# Exploring a nanobody interface with an NlpC/P60 protein

The target is an NlpC/P60 domain-containing protein from Alphaproteobacteria.

Target sequence: MIERGQIIESARGWIGTRWQHQGRSRAGGVDCLGLIVMVAREAGLPMRDVTTYRRRQDGRQLLSGIHRQLENIPTTNWKEGDIGVFKESSFPIHVGFLGLQDGVPTVIHAHARRRQVIEEPLAVYGAPFLVFSLPEVK

Starting nanobody, numbered sequentially along the chain: QLQLVESGGGLVQAGGSLRLSCTASGSTEAMGWFRQGPGKEREFVASIYVPKSVTYYADSVKGRFTISRDNAKNTLYLQMNSLKSEDTAVYYCAAIPLNAIRFRFGHWGKGTRVTVSS

Structure prediction before any mutation:
């Protein structure tokens, strides 16, 4: 069992890393799924990468890979370290870690327009339309 | 260079009320109140996400404390009602500047002391 605080601490350690389509390293950068995969790897969690997706498609392969590996939970029941799925006008599917910072709900994610991993208030996006938990978190 | 100046602390009887103020020298993305009681770690009390005026409260103060903000004056308020002895603490105003990438309270006032006598 991995503590949710460890997942969030790992995700926050990526803040400032450059955004890069399908990036999977600190030096080369990450995209939204890349951040999820790298944080899961740092926590020693079994998560297979999905590298065949295109960001401008419907996100089917990304979501299928997530559904196969992660537990879908009610969008109103998320806890720190869970993964929120959002719709954006430029990309139909975007993902990030859901956090709490001093009582404020946040999302930690690789932001294409901001060109880096950031943490910002969840209120910017509203409620995620899907939520997943990493396996064996407590 | 964002500066935060608190005021309004003092001695008050249990069950009483007190209003804290904090003036910021510039624009903020979020502001909040934290407190540190004797022998305890500093803890979150309440915060506000400034652009949408969304407020958050620690469970221990919900229903008793109200955070609000005068945007024209860059002034944050904490109305504290039904005070209890366990509310005795130094209260700190804190802020997150605009466009922060870490969304972490990193600017702090010097604090204002609140003492609740029984």
């Amino acid at each position: 069992m991995i503590e949710r605080g460890q997942i969030i601490e790992s995700a926050r350690g990526w803040i400032g890393t450059r955004w890069q389509h399908q990036g999977r390293s600190r030096a080369g950068g990450v995209d939204c799924l890349g951040l999820i995969v790298m944080v899961a790897r740092e926590a020693g969690l079994p998560m297979r990468d999905v590298t065949t997706y295109r960001r401008r498609q419907d996100g089917r392969q990304l979501l299928s890979g997530i559904h196969r590996q992660l537990e879908n939970i009610p969008t109103t029941n998320w806890k720190e370290g869970d993964i929120g799925v959002f719709k954006e006008s430029s990309f139909p599917i975007h993902v990030g870690f859901l956090g709490l910072q001093d009582g404020v709900p946040t999302v930690i994610h690789a932001h294409a327009r901001r060109r880096q991993v950031i943490e910002e208030p969840l209120a910017v996006y509203g409620a995620p339309f899907l939520v997943f938990s990493l396996p064996e978190v407590k | 260079q964002l500066q935060l100046v608190e005021s309004g602390g003092g001695l008050v009887q249990a069950g009483g009320s007190l209003r804290l103020s904090c003036t910021a020298s510039g624009s903020t993305e979020a502001m909040g109140w934290f407190r540190q009681g004797p022998g305890k770690e500093r803890e979150f009390v309440a915060s506000i996400y400034v652009p949408k005026s969304v407020t958050y409260y620690a469970d221990s103060v919900k229903g008793r404390f109200t955070i609000s903000r005068d945007n024209a004056k860059n002034t944050l308020y904490l109305q504290m009602n039904s005070l209890k002895s366990e509310d005795t603490a130094v209260y700190y105003c804190a802020a997150i500047p605009l466009n922060a990438i870490r969304f972490r309270f990193g600017h702090w006032g010097k604090g204002t002391r609140v003492t609740v006598s029984s």

All structures and binding changes described here are computational predictions, not experimental observations.

## Step 1

What happens when the binder takes on a negative charge through Ile101→Glu?

Result: The modelled interface deteriorates sharply, and the starting design remains the running best. Ile101 rests against target Ile15, Gln116 and Ile118 and shares a backbone hydrogen bond with target Glu119. With glutamate, the binder has no reliable placement, suggesting that the starting design depends on those contacts.

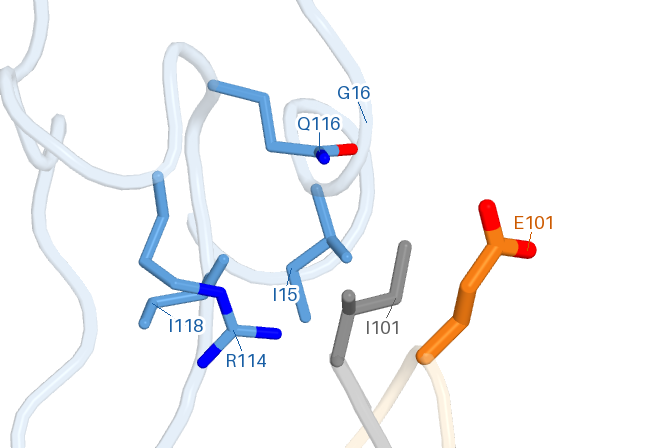
Ile101→Glu overlaid on the earlier pose, with the old side chain gray, the new one orange, and target Ile15, Arg114, Gln116 and Ile118 blue. In every panel, a dashed line is a polar contact in that particular model; the discussion ignores those that don't recur across predictions.

## Step 2

Does trimming one carbon from the binder with Ile96→Val matter?

Result: The mutation is computed to be favorable and joins the running best. Neither side chain touches the target consistently, so the contacts do not explain the gain.

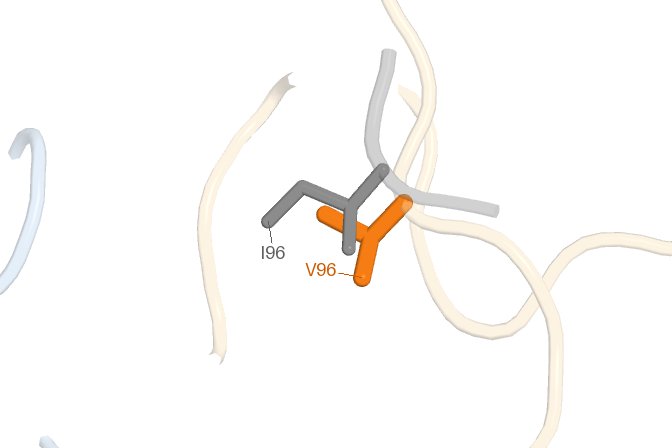
Binder Ile96→Val, with no target residue close enough to show.

## Step 3

How does the binder fare with Glu29→Tyr + Asn99→Arg?

Result: The modelled interface improves, and both mutations are carried forward. Tyr29 meets target Pro121 as glutamate did, and an aromatic face may suit that proline ring better. Arg99 gives up Asn99's backbone hydrogen bond to target Arg114 and finds no lasting partner.

Elsewhere, binder Phe105 gains a backbone hydrogen bond to target Asp102, and binder Phe44 trades Asp102 for target Val104. Binder Tyr49 and Lys52 lose their contacts with target Ala123, while binder Arg102 approaches the like-charged target Arg12. Neither mutation can be credited alone.

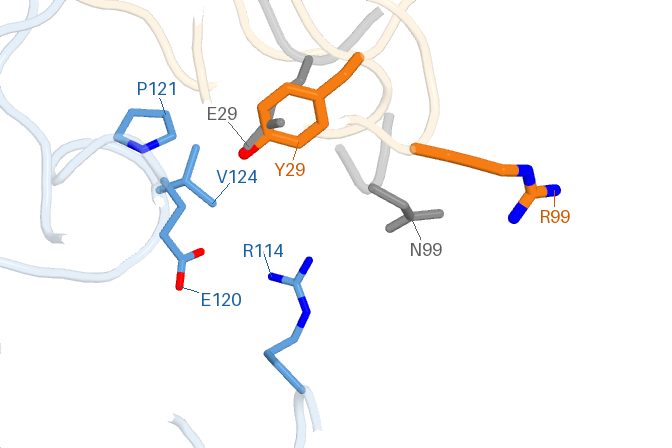
Glu29→Tyr + Asn99→Arg, with target Arg114, Glu120, Pro121 and Val124.

## Step 4

What follows when Tyr56→Val replaces a binder ring with a small branched side chain?

Result: The modelled interface is essentially unchanged, and the running best keeps tyrosine. Tyr56 lies against target Val104 and Pro105, whereas valine only grazes target Ala123. The ring's packing therefore seems dispensable here.

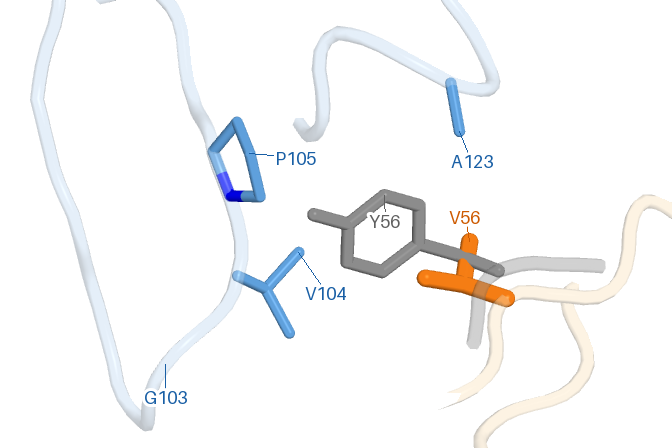
Tyr56→Val beside target Gly103, Val104, Pro105 and Ala123.

## Step 5

Thr55→Ile keeps a branched side chain on the binder but removes its hydroxyl. What would you expect?

Result: This is computed to be strongly unfavorable, so Thr55 stays. Threonine only brushes target Ala123, and isoleucine makes no persistent contact. So small a difference does not account for so large a setback.

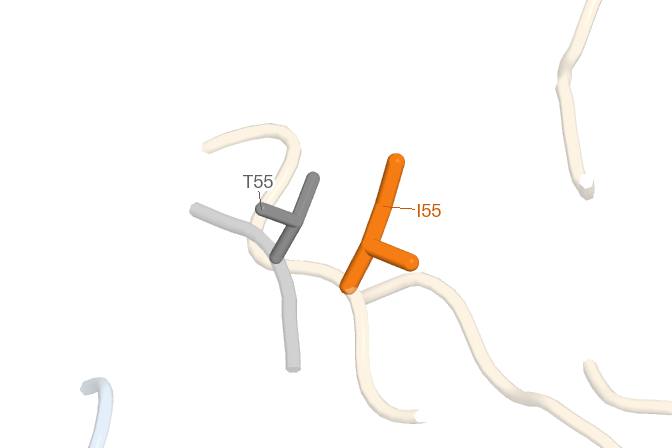
Binder Thr55→Ile, with no target residue near enough to draw.

## Step 6

What does exchanging one ring for another, Phe103→His, do to the binder?

Result: The modelled interface deteriorates greatly, and the mutation is dropped. Phe103 nestles among target Gln101, Val104, Thr106, Glu119 and Pro121, and its backbone hydrogen-bonds to that of Glu119. The histidine variant cannot be placed with confidence. A smaller, more polar ring probably covers this strand surface less well.

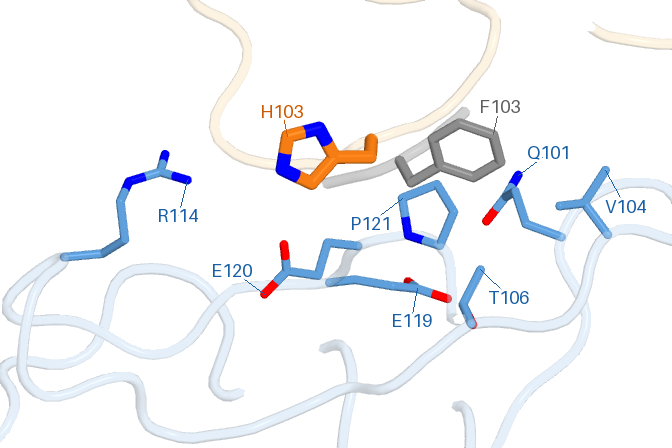
Phe103→His among target Gln101, Val104, Thr106, Glu119 and Pro121.

## Step 7

Suppose two nonpolar binder residues become polar, through Val54→Thr + Leu98→Arg. Which way does the prediction move?

Result: The pair is computed to be unfavorable and is not kept. Val54 sits against target Ala123, a contact that the similarly shaped threonine fails to maintain. Position 98 has no regular target partner before or after. Losing the small hydrophobic contact may matter, but the arginine could also contribute.

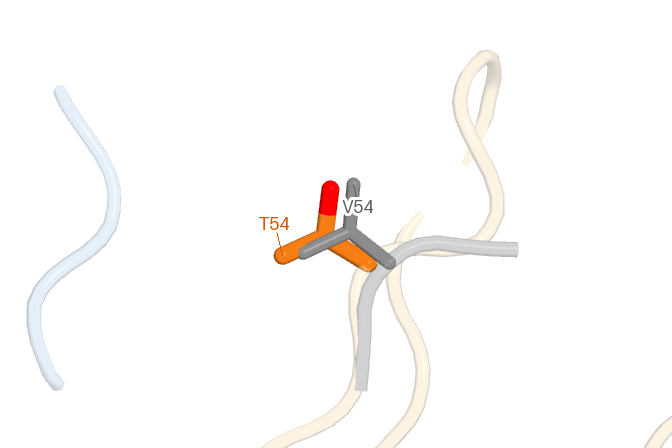
Val54→Thr, with the old binder overlaid on the new pose and no target residue within drawing range.

## Step 8

How does the binder respond to a short, branched side chain introduced by Phe103→Thr?

Result: The modelled interface deteriorates severely, and phenylalanine remains. Its contacts across the target strands, including Val104 and Pro121, give way to an uncertain pose. As with histidine, the likely problem is too little nonpolar surface.

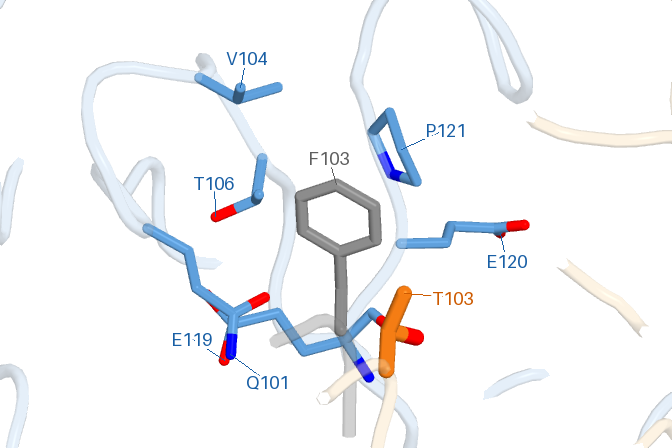
Phe103→Thr with target Gln101, Val104, Thr106, Glu119 and Pro121.

## Step 9

What do you predict for Ile101→Glu + Gly106→Ser in the running best?

Result: Together they are computed to be favorable, giving a new running best. Glu101 holds neither isoleucine's packing against target Ile15, Gln116 and Ile118 nor its backbone bond to target Glu119. Binder position 106 has no sustained contact in either form. Binder Tyr56 also leaves target Val104, binder Phe103 loses its backbone bond to Glu119, and binder Arg102 eases away from target Arg12.

Reduced repulsion between the arginines might help, but the contacts do not clearly explain the gain. Since Ile101→Glu fares badly in step 1, its effect evidently depends on context, whether that means Ser106, the mutations already adopted, or both.

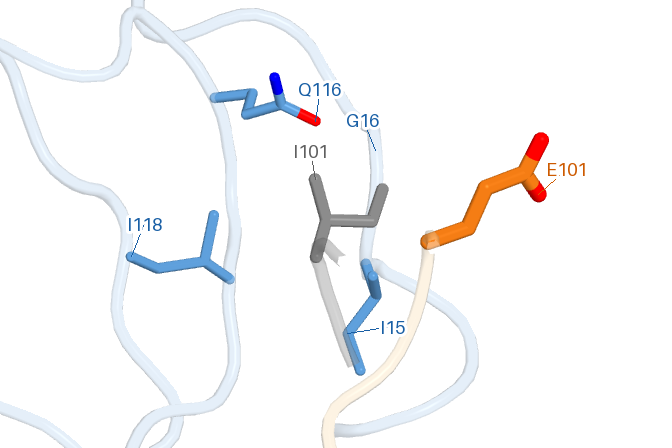
Ile101→Glu with target Ile15, Gly16, Gln116 and Ile118.

## Step 10

What comes of enlarging a small binder residue with Ser47→Tyr?

Result: The modelled interface deteriorates markedly, so serine is retained. Ser47 makes only glancing contact with target Val104, and the tyrosine variant has no dependable pose. There may be too little room for a larger side chain.

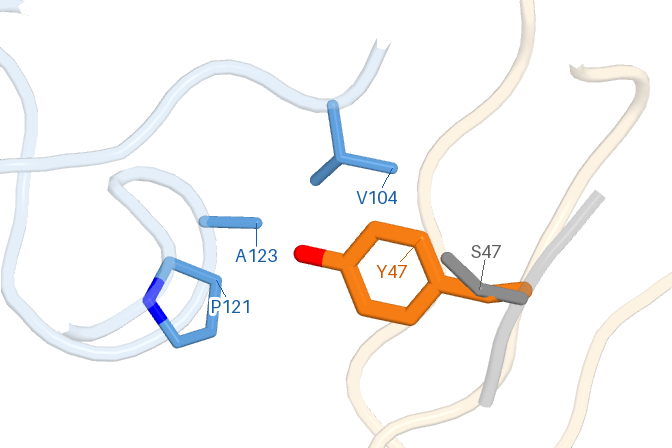
Ser47→Tyr near target Val104, Pro121 and Ala123.

## Step 11

And if the binder receives Ser47→Asn + Tyr56→His?

Result: This combination is computed to be highly unfavorable, and neither mutation is adopted. Beforehand, Ser47 skims target Val104 and Tyr56 leans on target Pro105; afterwards, the binder's placement is uncertain. Position 56 tolerates valine in step 4, so crowding at 47 is a plausible cause, though the pair does not isolate it.

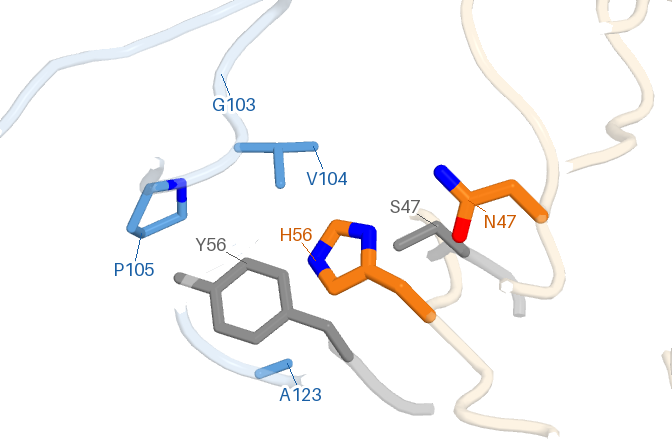
Ser47→Asn + Tyr56→His with target Gly103, Val104, Pro105 and Ala123.

## Step 12

Ser53→Gly + Val96→Thr adds flexibility at one binder position and polarity at another. What is the effect?

Result: The modelled interface deteriorates steeply, and the running best stands. Neither original residue has a stable target contact, yet the variant lacks a convincing pose. The contacts offer no explanation, although a change in the binder's loop shapes is possible.

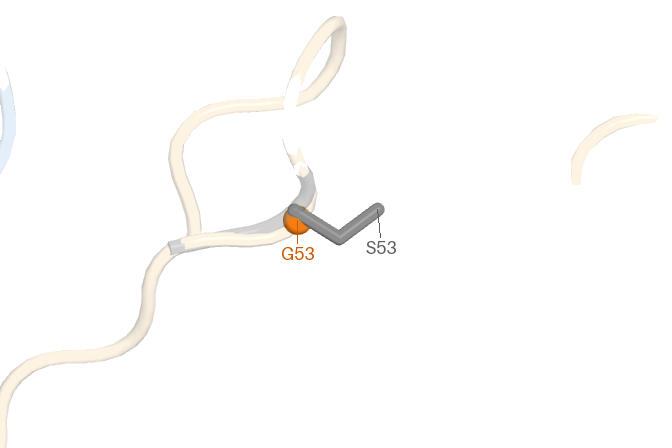
Ser53→Gly superimposed on the earlier pose, with no target residue close enough to appear.

## Step 13

How do two neighbouring binder mutations, Val54→Arg + Thr55→Ile, play out?

Result: They are computed to be very unfavorable and are discarded. Val54 rests on target Ala123, which Thr55 touches lightly, but the variant cannot be positioned reliably. Thr55→Ile is already damaging alone in step 5, so the arginine need not be responsible.

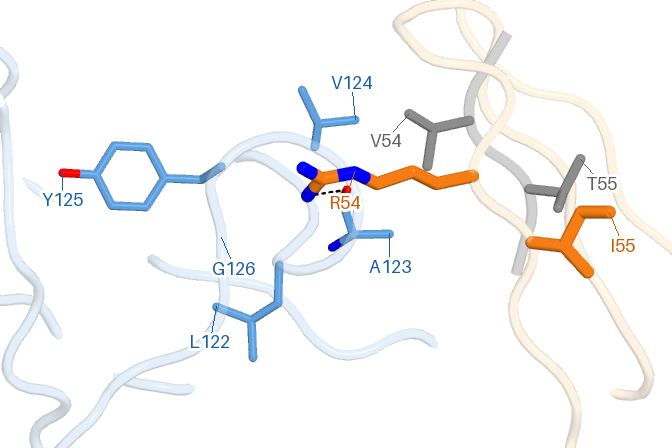
Val54→Arg + Thr55→Ile beside target Leu122, Ala123, Val124 and Tyr125.

## Step 14

What does reversing a binder charge with Arg102→Glu bring?

Result: The modelled interface deteriorates drastically, and Arg102 stays. It has only marginal contact with target Arg12. Glutamate might be expected to attract that residue, yet no trustworthy pose emerges. Simple charge pairing does not explain this outcome.

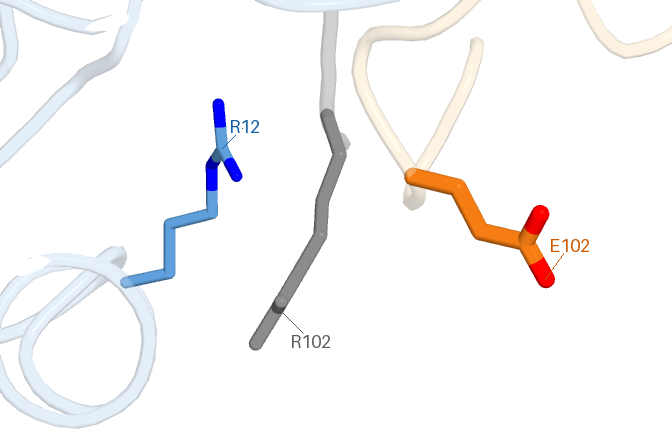
Arg102→Glu overlaid on the earlier pose, with target Arg12.

## Step 15

Where does an aromatic-to-aliphatic swap, Tyr49→Leu, leave the binder?

Result: The swap is computed to be strongly unfavorable and is left behind. Tyr49 spans target Pro121 and Val124, while leucine reaches only Pro121. Binder Phe44 also loses target Val104, and binder Phe105 loses its backbone hydrogen bond to target Asp102.

In return, binder Tyr56 regains target Val104, and binder Glu101 meets target Gln116 and forms a backbone bond with target Glu119. These gains apparently cannot compensate, suggesting that tyrosine's reach helps seat the binder.

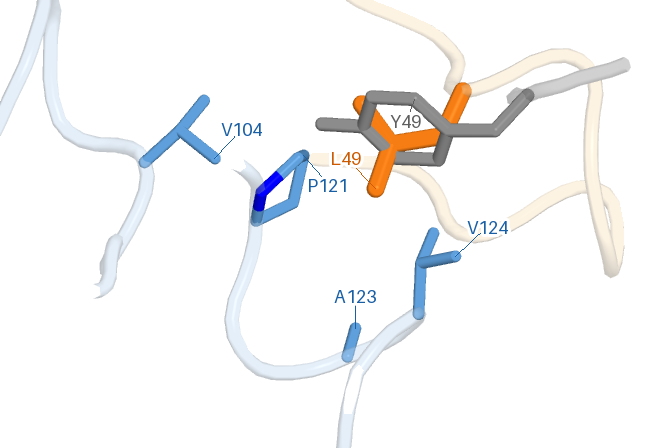
Tyr49→Leu with target Val104, Pro121, Ala123 and Val124.

## Step 16

Tyr56→Phe + Phe103→Tyr removes a hydroxyl from one binder ring and adds one to another. Does it make a difference?

Result: The modelled interface deteriorates heavily, so both original rings remain. In the running best, Tyr56 contacts target Pro105, and Phe103 contacts target Gln101, Val104, Thr106 and Pro121. The variant has no well-defined placement. A poorly accommodated hydroxyl at 103 would fit the histidine and threonine results, but the two mutations are not tested separately.

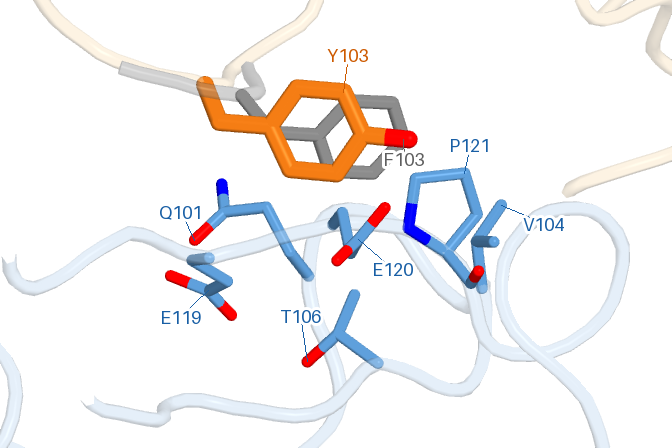
Phe103→Tyr superimposed on the earlier pose, among target Gln101, Val104, Thr106 and Pro121.

## Step 17

What happens to the binder with Tyr29→Leu?

Result: Leucine is computed to be highly unfavorable, and Tyr29 is kept. Tyrosine lies against target Pro121, whereas the variant yields no credible pose. Glutamate also makes this contact in the starting design, so reach or a polar tip may matter more than hydrophobicity alone.

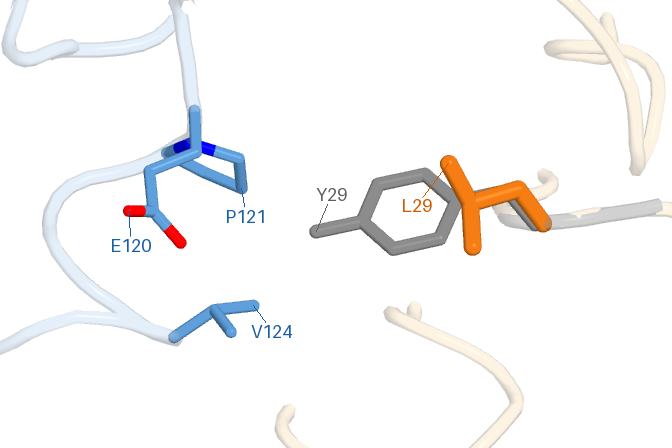
Tyr29→Leu overlaid on the earlier pose, near target Glu120, Pro121 and Val124.

## The overall best design

The best design comes from step 9 and carries Glu29→Tyr + Ile96→Val + Asn99→Arg + Ile101→Glu + Gly106→Ser. Its modelled interface improves greatly on the start and is predicted with confidence.

Final sequence: QLQLVESGGGLVQAGGSLRLSCTASGSTYAMGWFRQGPGKEREFVASIYVPKSVTYYADSVKGRFTISRDNAKNTLYLQMNSLKSEDTAVYYCAAVPLRAERFRFSHWGKGTRVTVSS

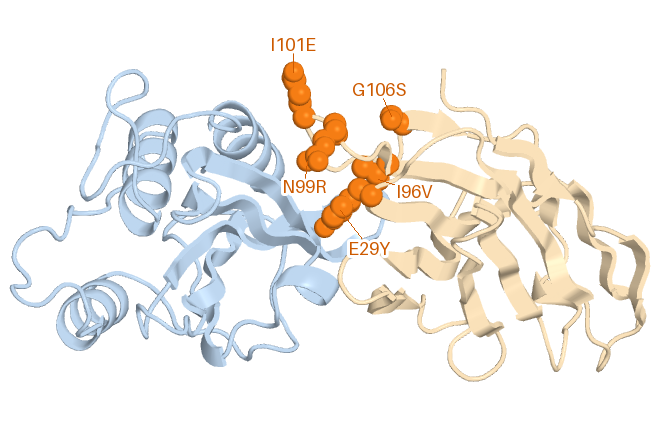
The whole final complex, with the target pale blue, the binder pale orange, and side chains that differ from the start as orange spheres.

## What does this target want from a binder?

The predictions favor a nonpolar aromatic ring at binder position 103, where phenylalanine covers the target's strand residues Gln101, Val104, Thr106 and Pro121. They also favor tyrosine over leucine at binder positions 29 and 49, both against target Pro121. On the target's helical residues, Val124 receives binder Tyr49 and Pro51, while Ala123 receives the small, nonpolar binder Val54.

More aromatics complete the modelled interface. Binder Phe34 and Phe105 meet the target's loop residue Asp102, with Phe105 adding a backbone hydrogen bond, and binder Phe44 meets target Val104. Alternatives at these positions are untested. Binder Tyr56 touches target Pro105 but appears more replaceable.

Within the binder, the predictions argue against polar replacements at 103, larger residues at 47, isoleucine at 55 and glutamate at 102. They favor valine over isoleucine at 96 despite its lack of a lasting target contact, and they accept glutamate at 101 only in the later sequence, so each mutation is best judged in the design that will carry it.